Researcher: The target is the endolytic peptidoglycan transglycosylase RlpA from Hyphomicrobiales.

Target sequence: MTVAVGALALVQPVSPTLASGAAGTAKSAAASAQCGKASWYALTSRTASGEMANPNGMTAAHRTLPFGTMVKVTNLRNGKSVQVRINDRGPFVKGRVIDVTKAAAAKIGFVNSGITSVKVEIVGKGSGKLRGYECS

Starting minibinder: MPKELEYKKKKNKDKIDKILEEDDDDELEKIIEKAKNSELGKYYEKQGIIYDDMHENQRHLLYILIYVIIQ

In silico complex, binder last:
Amino acid sequence: MTVAVGALALVQPVSPTLASGAAGTAKSAAASAQCGKASWYALTSRTASGEMANPNGMTAAHRTLPFGTMVKVTNLRNGKSVQVRINDRGPFVKGRVIDVTKAAAAKIGFVNSGITSVKVEIVGKGSGKLRGYECS
Amino acid sequence: MPKELEYKKKKNKDKIDKILEEDDDDELEKIIEKAKNSELGKYYEKQGIIYDDMHENQRHLLYILIYVIIQ
């Protein structure tokens, strides 16, 4: 009978010491999600990526995510979600984290309200990172 | 918008993105105010390149571009 002393592996601390992460001194750490306000727009003009905006498409404006990043936007009021591709920049108003097309807003049920609370999460393998506006 | 404006947007894209990555709403507000008060900002307003009915995202992005240009 081999006693696996290594199985006592107390050298494997529960070391994902989430508490220690709060001591970072650099830019805010990348977050798994942003929470904040969303609005929608129905423009047909050229976006910051150079694409023509299409209010019937599933796209969005985000301040920092690379163009082409896919995100899941969840309407926190009703729990519905939609995936959109970032193709524009904005919004530039405190507390607003994303603006989606009218079609995306319709899918998650906030066209009439014009604004809603959302969670934004990166989907897939993109190189983008979310910072600030941590969900709580 | 003239081709000149689109060129300036493209030329300064990385500098604009660098400002946006700071993710500092108070600093961004200061940047936009400086651009509004600048000679170039007033010129863009006078020429109708920036106007009140313009979508707010597009208007603010132009002010950020102006700030980058006048640095």
């Amino acid at each position: 009978m081999t006693v696996a002393v290594g199985a006592l592996a107390l050298v494997q601390p529960v070391s994902p010491t989430l508490a220690s992460g709060a001591a970072g001194t650099a830019k805010s750490a990348a977050a798994s999600a942003q929470c904040g306000k969303a609005s929608w727009y129905a423009l047909t003009s050229r976006t910051a990526s150079g694409e023509m905006a299409n209010p019937n498409g599933m796209t969005a404006a985000h301040r920092t995510l690379p163009f082409g990043t896919m995100v899941k936007v969840t309407n926190l009021r009703n729990g519905k979600s939609v995936q959109v591709r970032i193709n524009d920049r904005g919004p530039f108003v405190k507390g607003r984290v994303i603006d989606v097309t009218k079609a995306a807003a319709a899918k998650i049920g906030f066209v009439n309200s014009g604004i809603t609370s959302v969670k934004v999460e990166i989907v897939g393998k993109g190189s983008g990172k979310l910072r600030g506006y941590e969900c709580s | 918008m003239p081709k000149e404006l689109e060129y300036k947007k493209k030329k300064n894209k990385d500098k604009i993105d660098k400002i946006l990555e700071e993710d500092d709403d108070d600093e961004l507000e200061k940047i936009i105010e400086k651009a509004k008060n600048s000679e170039l900002g007033k010129y863009y307003e006078k020429q109708g390149i920036i106007y009140d009915d313009m979508h707010e995202n597009q208007r603010h992005l132009l002010y950020i571009l102006i700030y980058v240009i006048i640095q």

Modeller: All the structures and binding outcomes we discuss are computed predictions, not measurements.

Researcher: What does K9->Y do in the binder's first helix?

Modeller: The mutant is predicted to bind far better. K9 has no stable contact with the target, whereas Y9 rests against target A48. The binder's M1 also gains a backbone-to-backbone hydrogen bond with target R46, and its E6 a salt bridge to the same arginine. The broad ring may help settle this end of the helix onto the target. Y9 is carried forward.

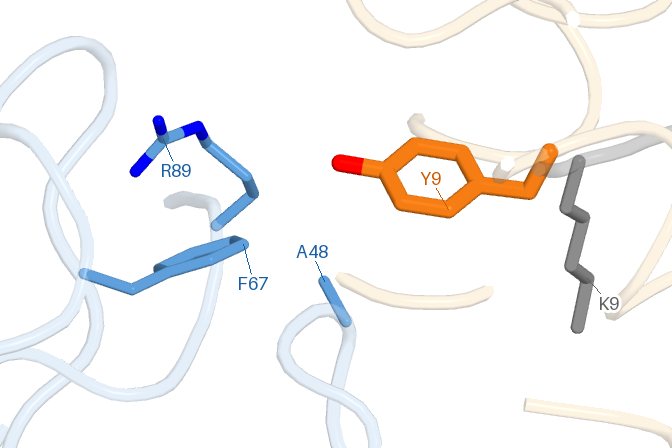
K9->Y near target A48, F67 and R89, with the old side chain in gray, the new one in orange and target residues in blue. Throughout, dashed lines are the polar contacts of just the one model drawn; the description keeps to bonds found in a majority of the models.

Researcher: What about Y9->L at the same position?

Modeller: By the model, it is far less likely to bind than the best design so far. Leucine loses the contact with target A48, and a salt bridge from binder D23 to target R63 also goes. With tyrosine ahead of both lysine and leucine, I infer that the ring's size and shape matter more than hydrophobicity alone. Y9 stays.

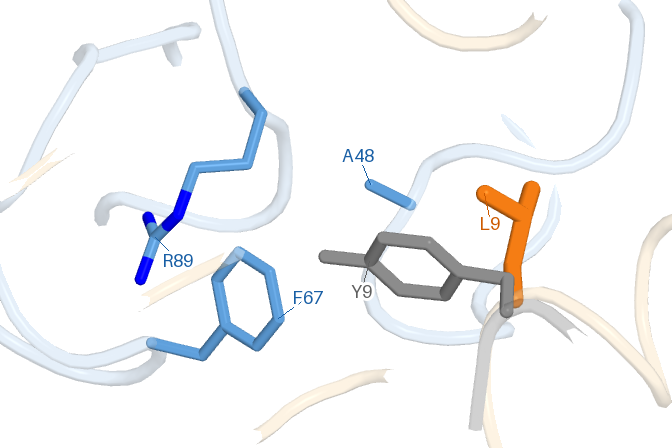
Y9->L, shown with target A48, F67 and R89.

Researcher: How does the charge reversal D17->K in helix 1 fare?

Modeller: It is predicted to bind far worse, so D17 stays. The aspartate forms a salt bridge with target R89, while lysine finds no lasting partner and is probably repelled by that arginine. Binder K13 also comes away from target F67 and R89, and binder D23 loses its bridge to target R63.

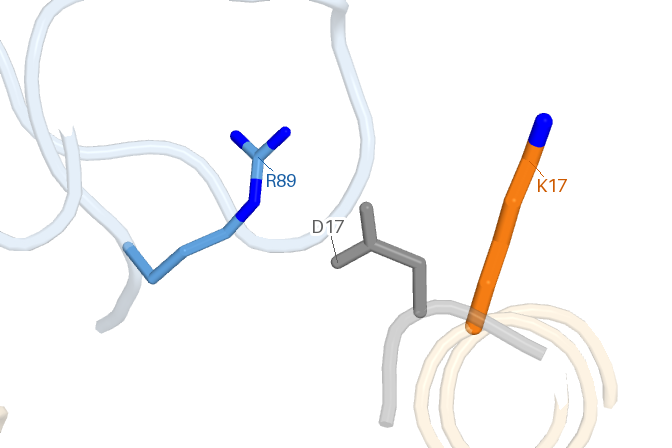
D17->K beside target R89.

Researcher: And H60->K, in helix 4?

Modeller: This mutant is more likely to bind, by the model, and becomes the best design so far. Both side chains lie against target F92, but lysine adds a hydrogen bond to that residue's backbone. Its long, flexible chain may fit along the aromatic surface better than histidine's rigid ring, so the hydrogen bond need not be the cause.

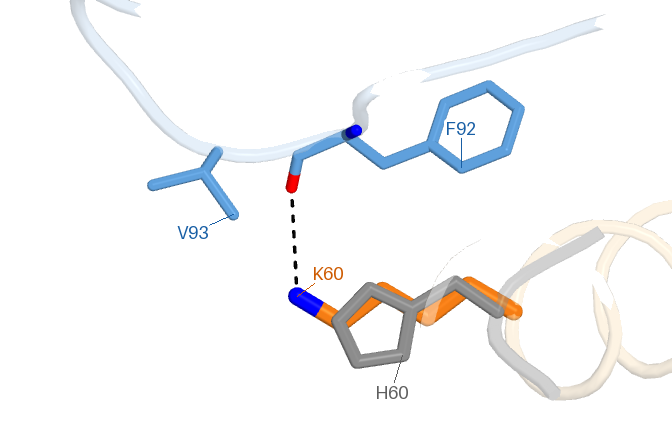
H60->K with target F92 and V93.

Researcher: What happens with L20->H in helix 1?

Modeller: Predicted binding is far worse. L20 nestles against target R63 and F92, and with histidine the model cannot place the binder reliably, so there are no new contacts to interpret. A polar ring probably suits this spot less well than leucine's hydrocarbon. L20 is retained.

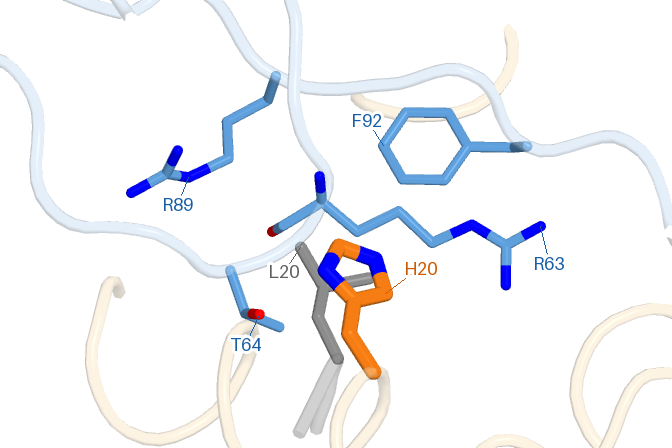
L20->H among target R63, T64, R89 and F92.

Researcher: What about its neighbour, with I19->V?

Modeller: That is predicted to bind about as well. Neither side chain engages the target consistently, so trimming a carbon here appears to matter little. The design keeps I19.

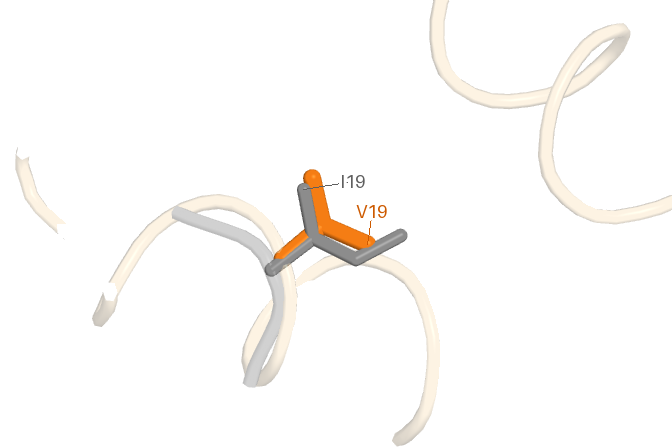
I19->V, with no target residue near enough to draw.

Researcher: What does L61->A do in helix 4?

Modeller: The model makes it far less likely to bind. L61 presses against target R89 and F92, and the alanine mutant has no dependable bound arrangement. A methyl group presumably leaves a gap where leucine covers the phenylalanine ring and part of the arginine. L61 stays.

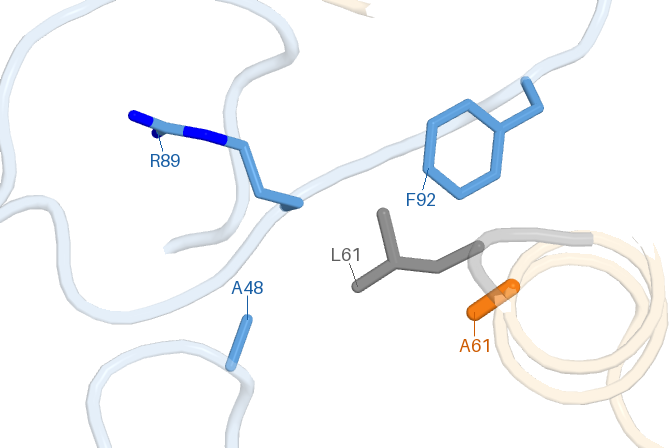
L61->A near target A48, R89 and F92.

Researcher: Suppose Y9->L and L20->Y come together in helix 1.

Modeller: The pair is predicted to bind far worse, and neither is kept. Y9 normally meets target A48, and L20 meets target R63 and F92, but this mutant's placement is too uncertain to assign contacts. Tyrosine might crowd position 20. However, Y9->L already causes a large drop alone, so the effect of L20->Y is unresolved.

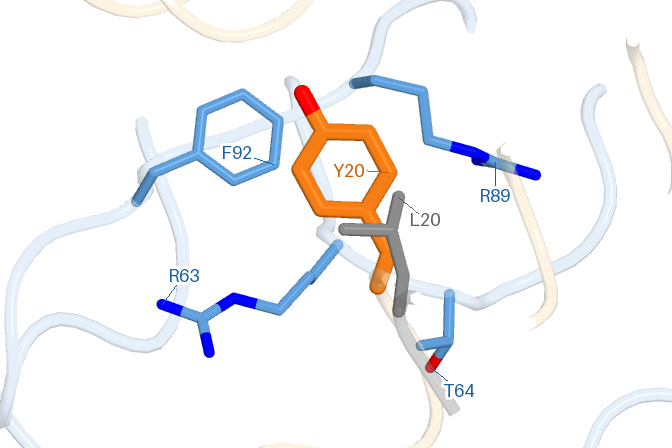
L20->Y with target R63, T64, R89 and F92, the mutant laid onto the earlier design's pose.

Researcher: How about M1->Q at the binder's N terminus, with K60->V in helix 4?

Modeller: This mutant is far less likely to bind, by the model. Q1 loses both the packing and the backbone hydrogen bond that M1 has with target R46. V60 still touches target F92, but its side chain cannot donate a hydrogen bond. Elsewhere, binder D25, N57 and Q58 lose contacts with target Y133, P91 and R46 respectively, although binder L20 gains one with target R89. Either replacement could be responsible, and M1 and K60 both stay.

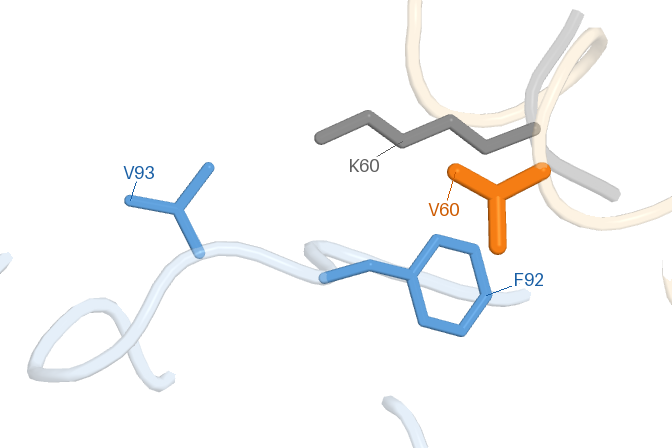
K60->V beside target F92 and V93.

Researcher: What comes of K8->L in helix 1?

Modeller: Predicted binding is essentially unchanged. Neither residue holds a contact with the target, which may be why exchanging a charge for a hydrophobic group makes so little difference. K8 remains.

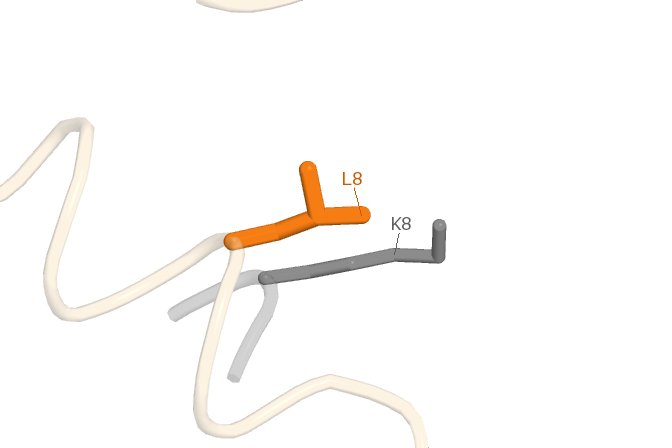
K8->L, with no target residue within drawing range.

Researcher: And K13->Q, further along that helix?

Modeller: It is about as likely to bind, by the model. K13 leans on target F67 but also sits near the positive charge of target R89. Glutamine only grazes both. Relief from repulsion may offset the lost packing, and the design keeps K13.

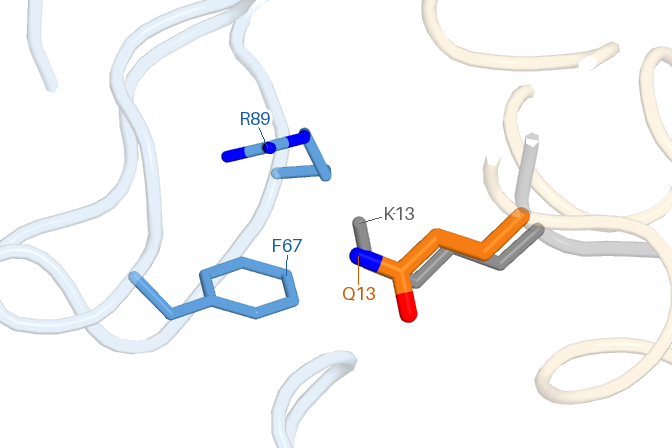
K13->Q with target F67 and R89.

Researcher: What does L28->F do in helix 2?

Modeller: It is predicted to bind worse, so L28 stays. Leucine contacts target F92, while phenylalanine reaches both F92 and R63, and binder L20 picks up target R89. The added contacts do not explain the decline, though the larger, stiffer ring may fit awkwardly.

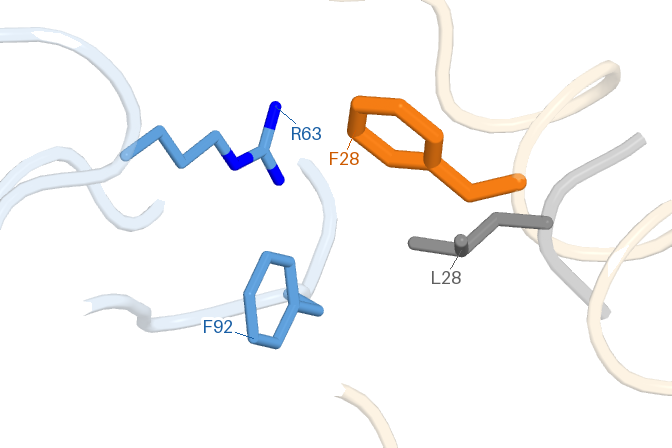
L28->F near target R63 and F92.

Researcher: What about D23->S in the loop after helix 1, together with A35->G in helix 2?

Modeller: This mutant is predicted to bind better, and both replacements enter the best design so far. D23 only brushes target R63, R131, G132 and Y133, while S23 has no persistent contact, nor does either residue at binder position 35. Binder D26 gains a salt bridge with target K94, and binder L28 moves from target F92 to R63. Helix 2 may be settling differently, but neither replacement can be credited alone.

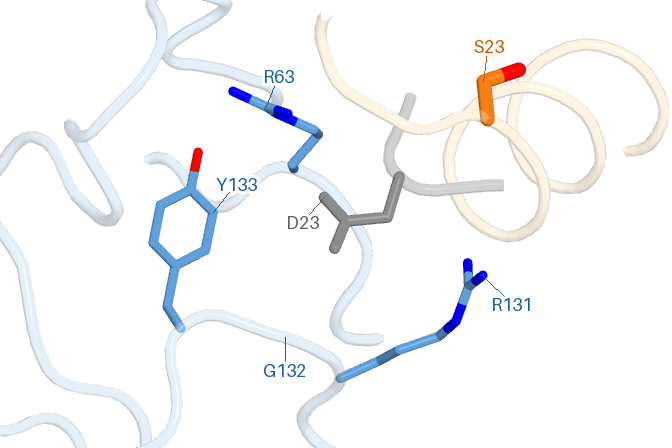
D23->S with target R63, R131, G132 and Y133.

Researcher: How does H55->L fare, in the loop before helix 4?

Modeller: By the model, it is far less likely to bind. H55 sits against target Y41 and L43, whereas leucine merely skims target W40 and the binder shifts. Binder Q58 and R59 find new contacts, but M1 loses its backbone hydrogen bond to target R46, and N57 loses target P91 and D99. Histidine's flat, polar ring may help position the binder, and it is retained.

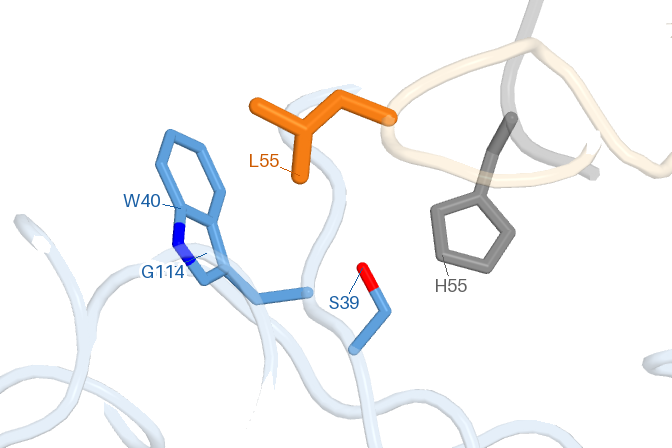
H55->L with target S39, W40 and G114, the old binder laid onto the new pose.

Researcher: Take K13->L and E21->A together, both in helix 1.

Modeller: They are predicted to make binding worse, and neither is carried forward. L13 gives up lysine's contact with target F67. E21 lies against target T64 and has a backbone hydrogen bond to target R131, while alanine hardly reaches T64. Since glutamine is tolerated at position 13, I suspect E21->A, but leucine is a different replacement and could contribute too.

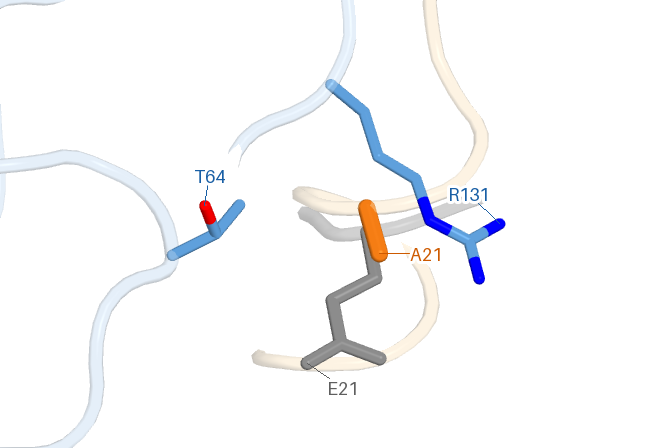
E21->A beside target T64 and R131.

Researcher: What happens with D25->Y in helix 2?

Modeller: The mutant is predicted to bind about equally well. D25 forms a salt bridge with target R63, touches K94 and hydrogen bonds to Y133. Tyrosine instead lies against target V93 and K94. Binder L20 and S23 gain backbone hydrogen bonds to target R63, and binder L28 moves from there to F92, while binder D26 and I64 lose target K94 and F92 respectively. The gains and losses seem to cancel, and D25 stays.

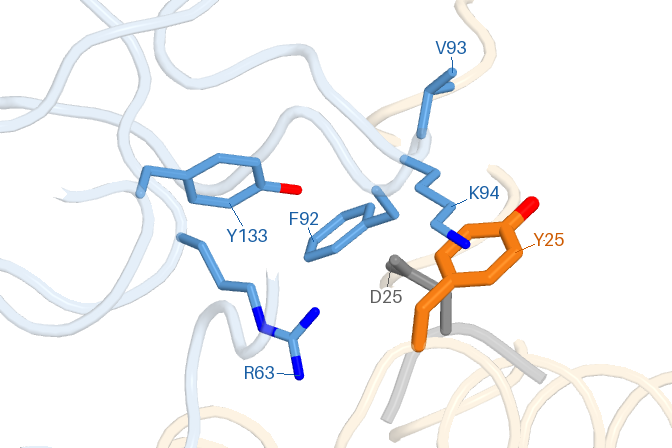
D25->Y among target R63, F92, V93, K94 and Y133.

Researcher: And K60->M in helix 4?

Modeller: By the model, it is about as likely to bind as the best design so far. Methionine lacks lysine's hydrogen bond to the backbone of target F92, but rests on both F92 and V93. Binder M1 and L28 gain packing, while binder D26 loses its salt bridge and E56 nears the like charge of target D99. A long, flexible chain may be what gives lysine and methionine their similar results. K60 is kept.

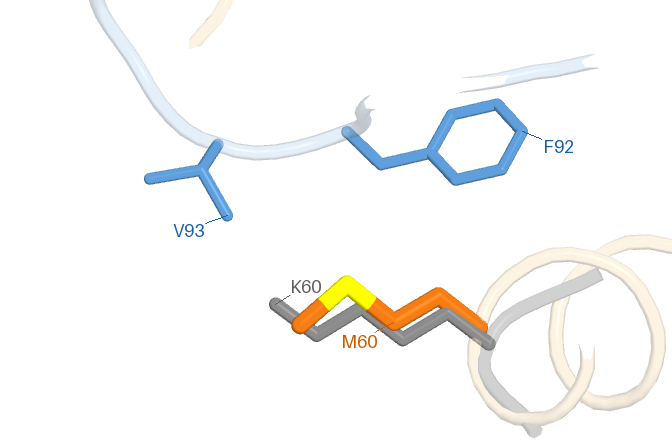
K60->M with target F92 and V93.

Researcher: What does D25->E do in helix 2?

Modeller: Predicted binding stays about level. Despite its extra carbon, glutamate keeps the same contacts with target R63, K94 and Y133. Binder M1 gains target A48, L28 leaves target R63, and K60 loses its hydrogen bond to target F92, again suggesting that this bond is dispensable. D25 remains.

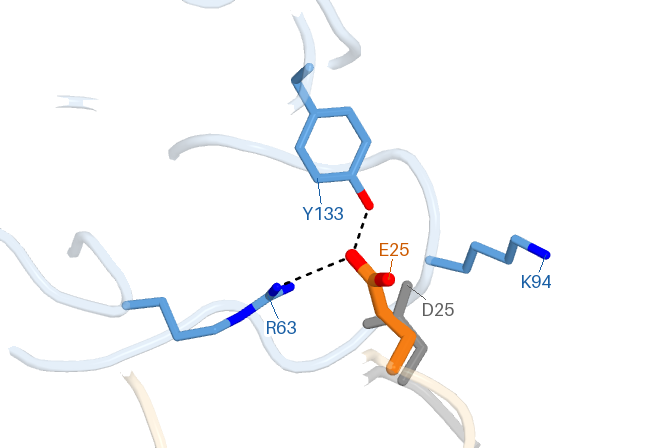
D25->E near target R63, K94 and Y133.

Researcher: Which design comes out best overall?

Modeller: It carries K9->Y, D23->S, A35->G and H60->K. It is predicted to bind far better than the starting design, and its interface is modelled with confidence.

Final sequence: MPKELEYKYKKNKDKIDKILEESDDDELEKIIEKGKNSELGKYYEKQGIIYDDMHENQRKLLYILIYVIIQ

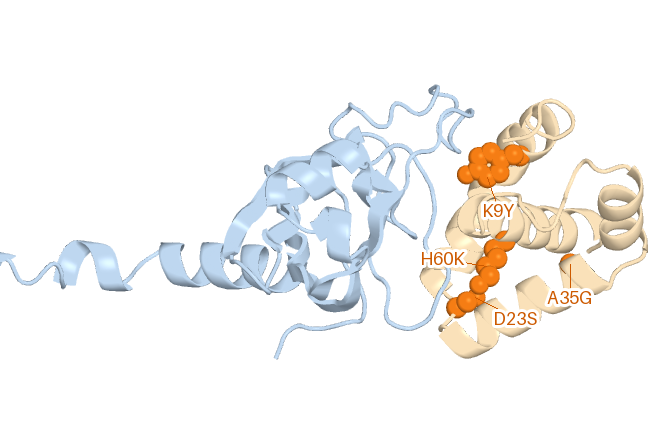
The whole final complex, with the target in pale blue, the binder in pale orange and side chains that differ from the start as orange spheres.

Researcher: So what does this target want from a binder?

Modeller: The predictions favor hydrophobic packing around target F92, particularly from leucines at binder positions 20 and 61, with I64 alongside and a long, flexible lysine or methionine at 60. They favor tyrosine at 9 against target A48, histidine at 55 against target Y41 and L43, and an acidic side chain at 17 facing target R89.

Around those positions, the modelled interface pairs binder E6, D25 and D26 with target R46, R63 and K94 respectively, while binder M1, E21, N57 and Q58 add hydrogen bonds and packing. Most of these are not tested singly, and position 25 also accepts glutamate or tyrosine. Binder positions 8 and 19, which make no stable contact, tolerate the replacements tried, and 13 accepts glutamine.

The predictions argue against a positive charge at 17, histidine at 20, alanine at 61, phenylalanine at 28 and leucine in place of the rings at 9 or 55. They also disfavor M1->Q combined with K60->V, and K13->L combined with E21->A. Overall, they favor matching shape and charge at each site over simply adding bulk, hydrophobicity or contacts.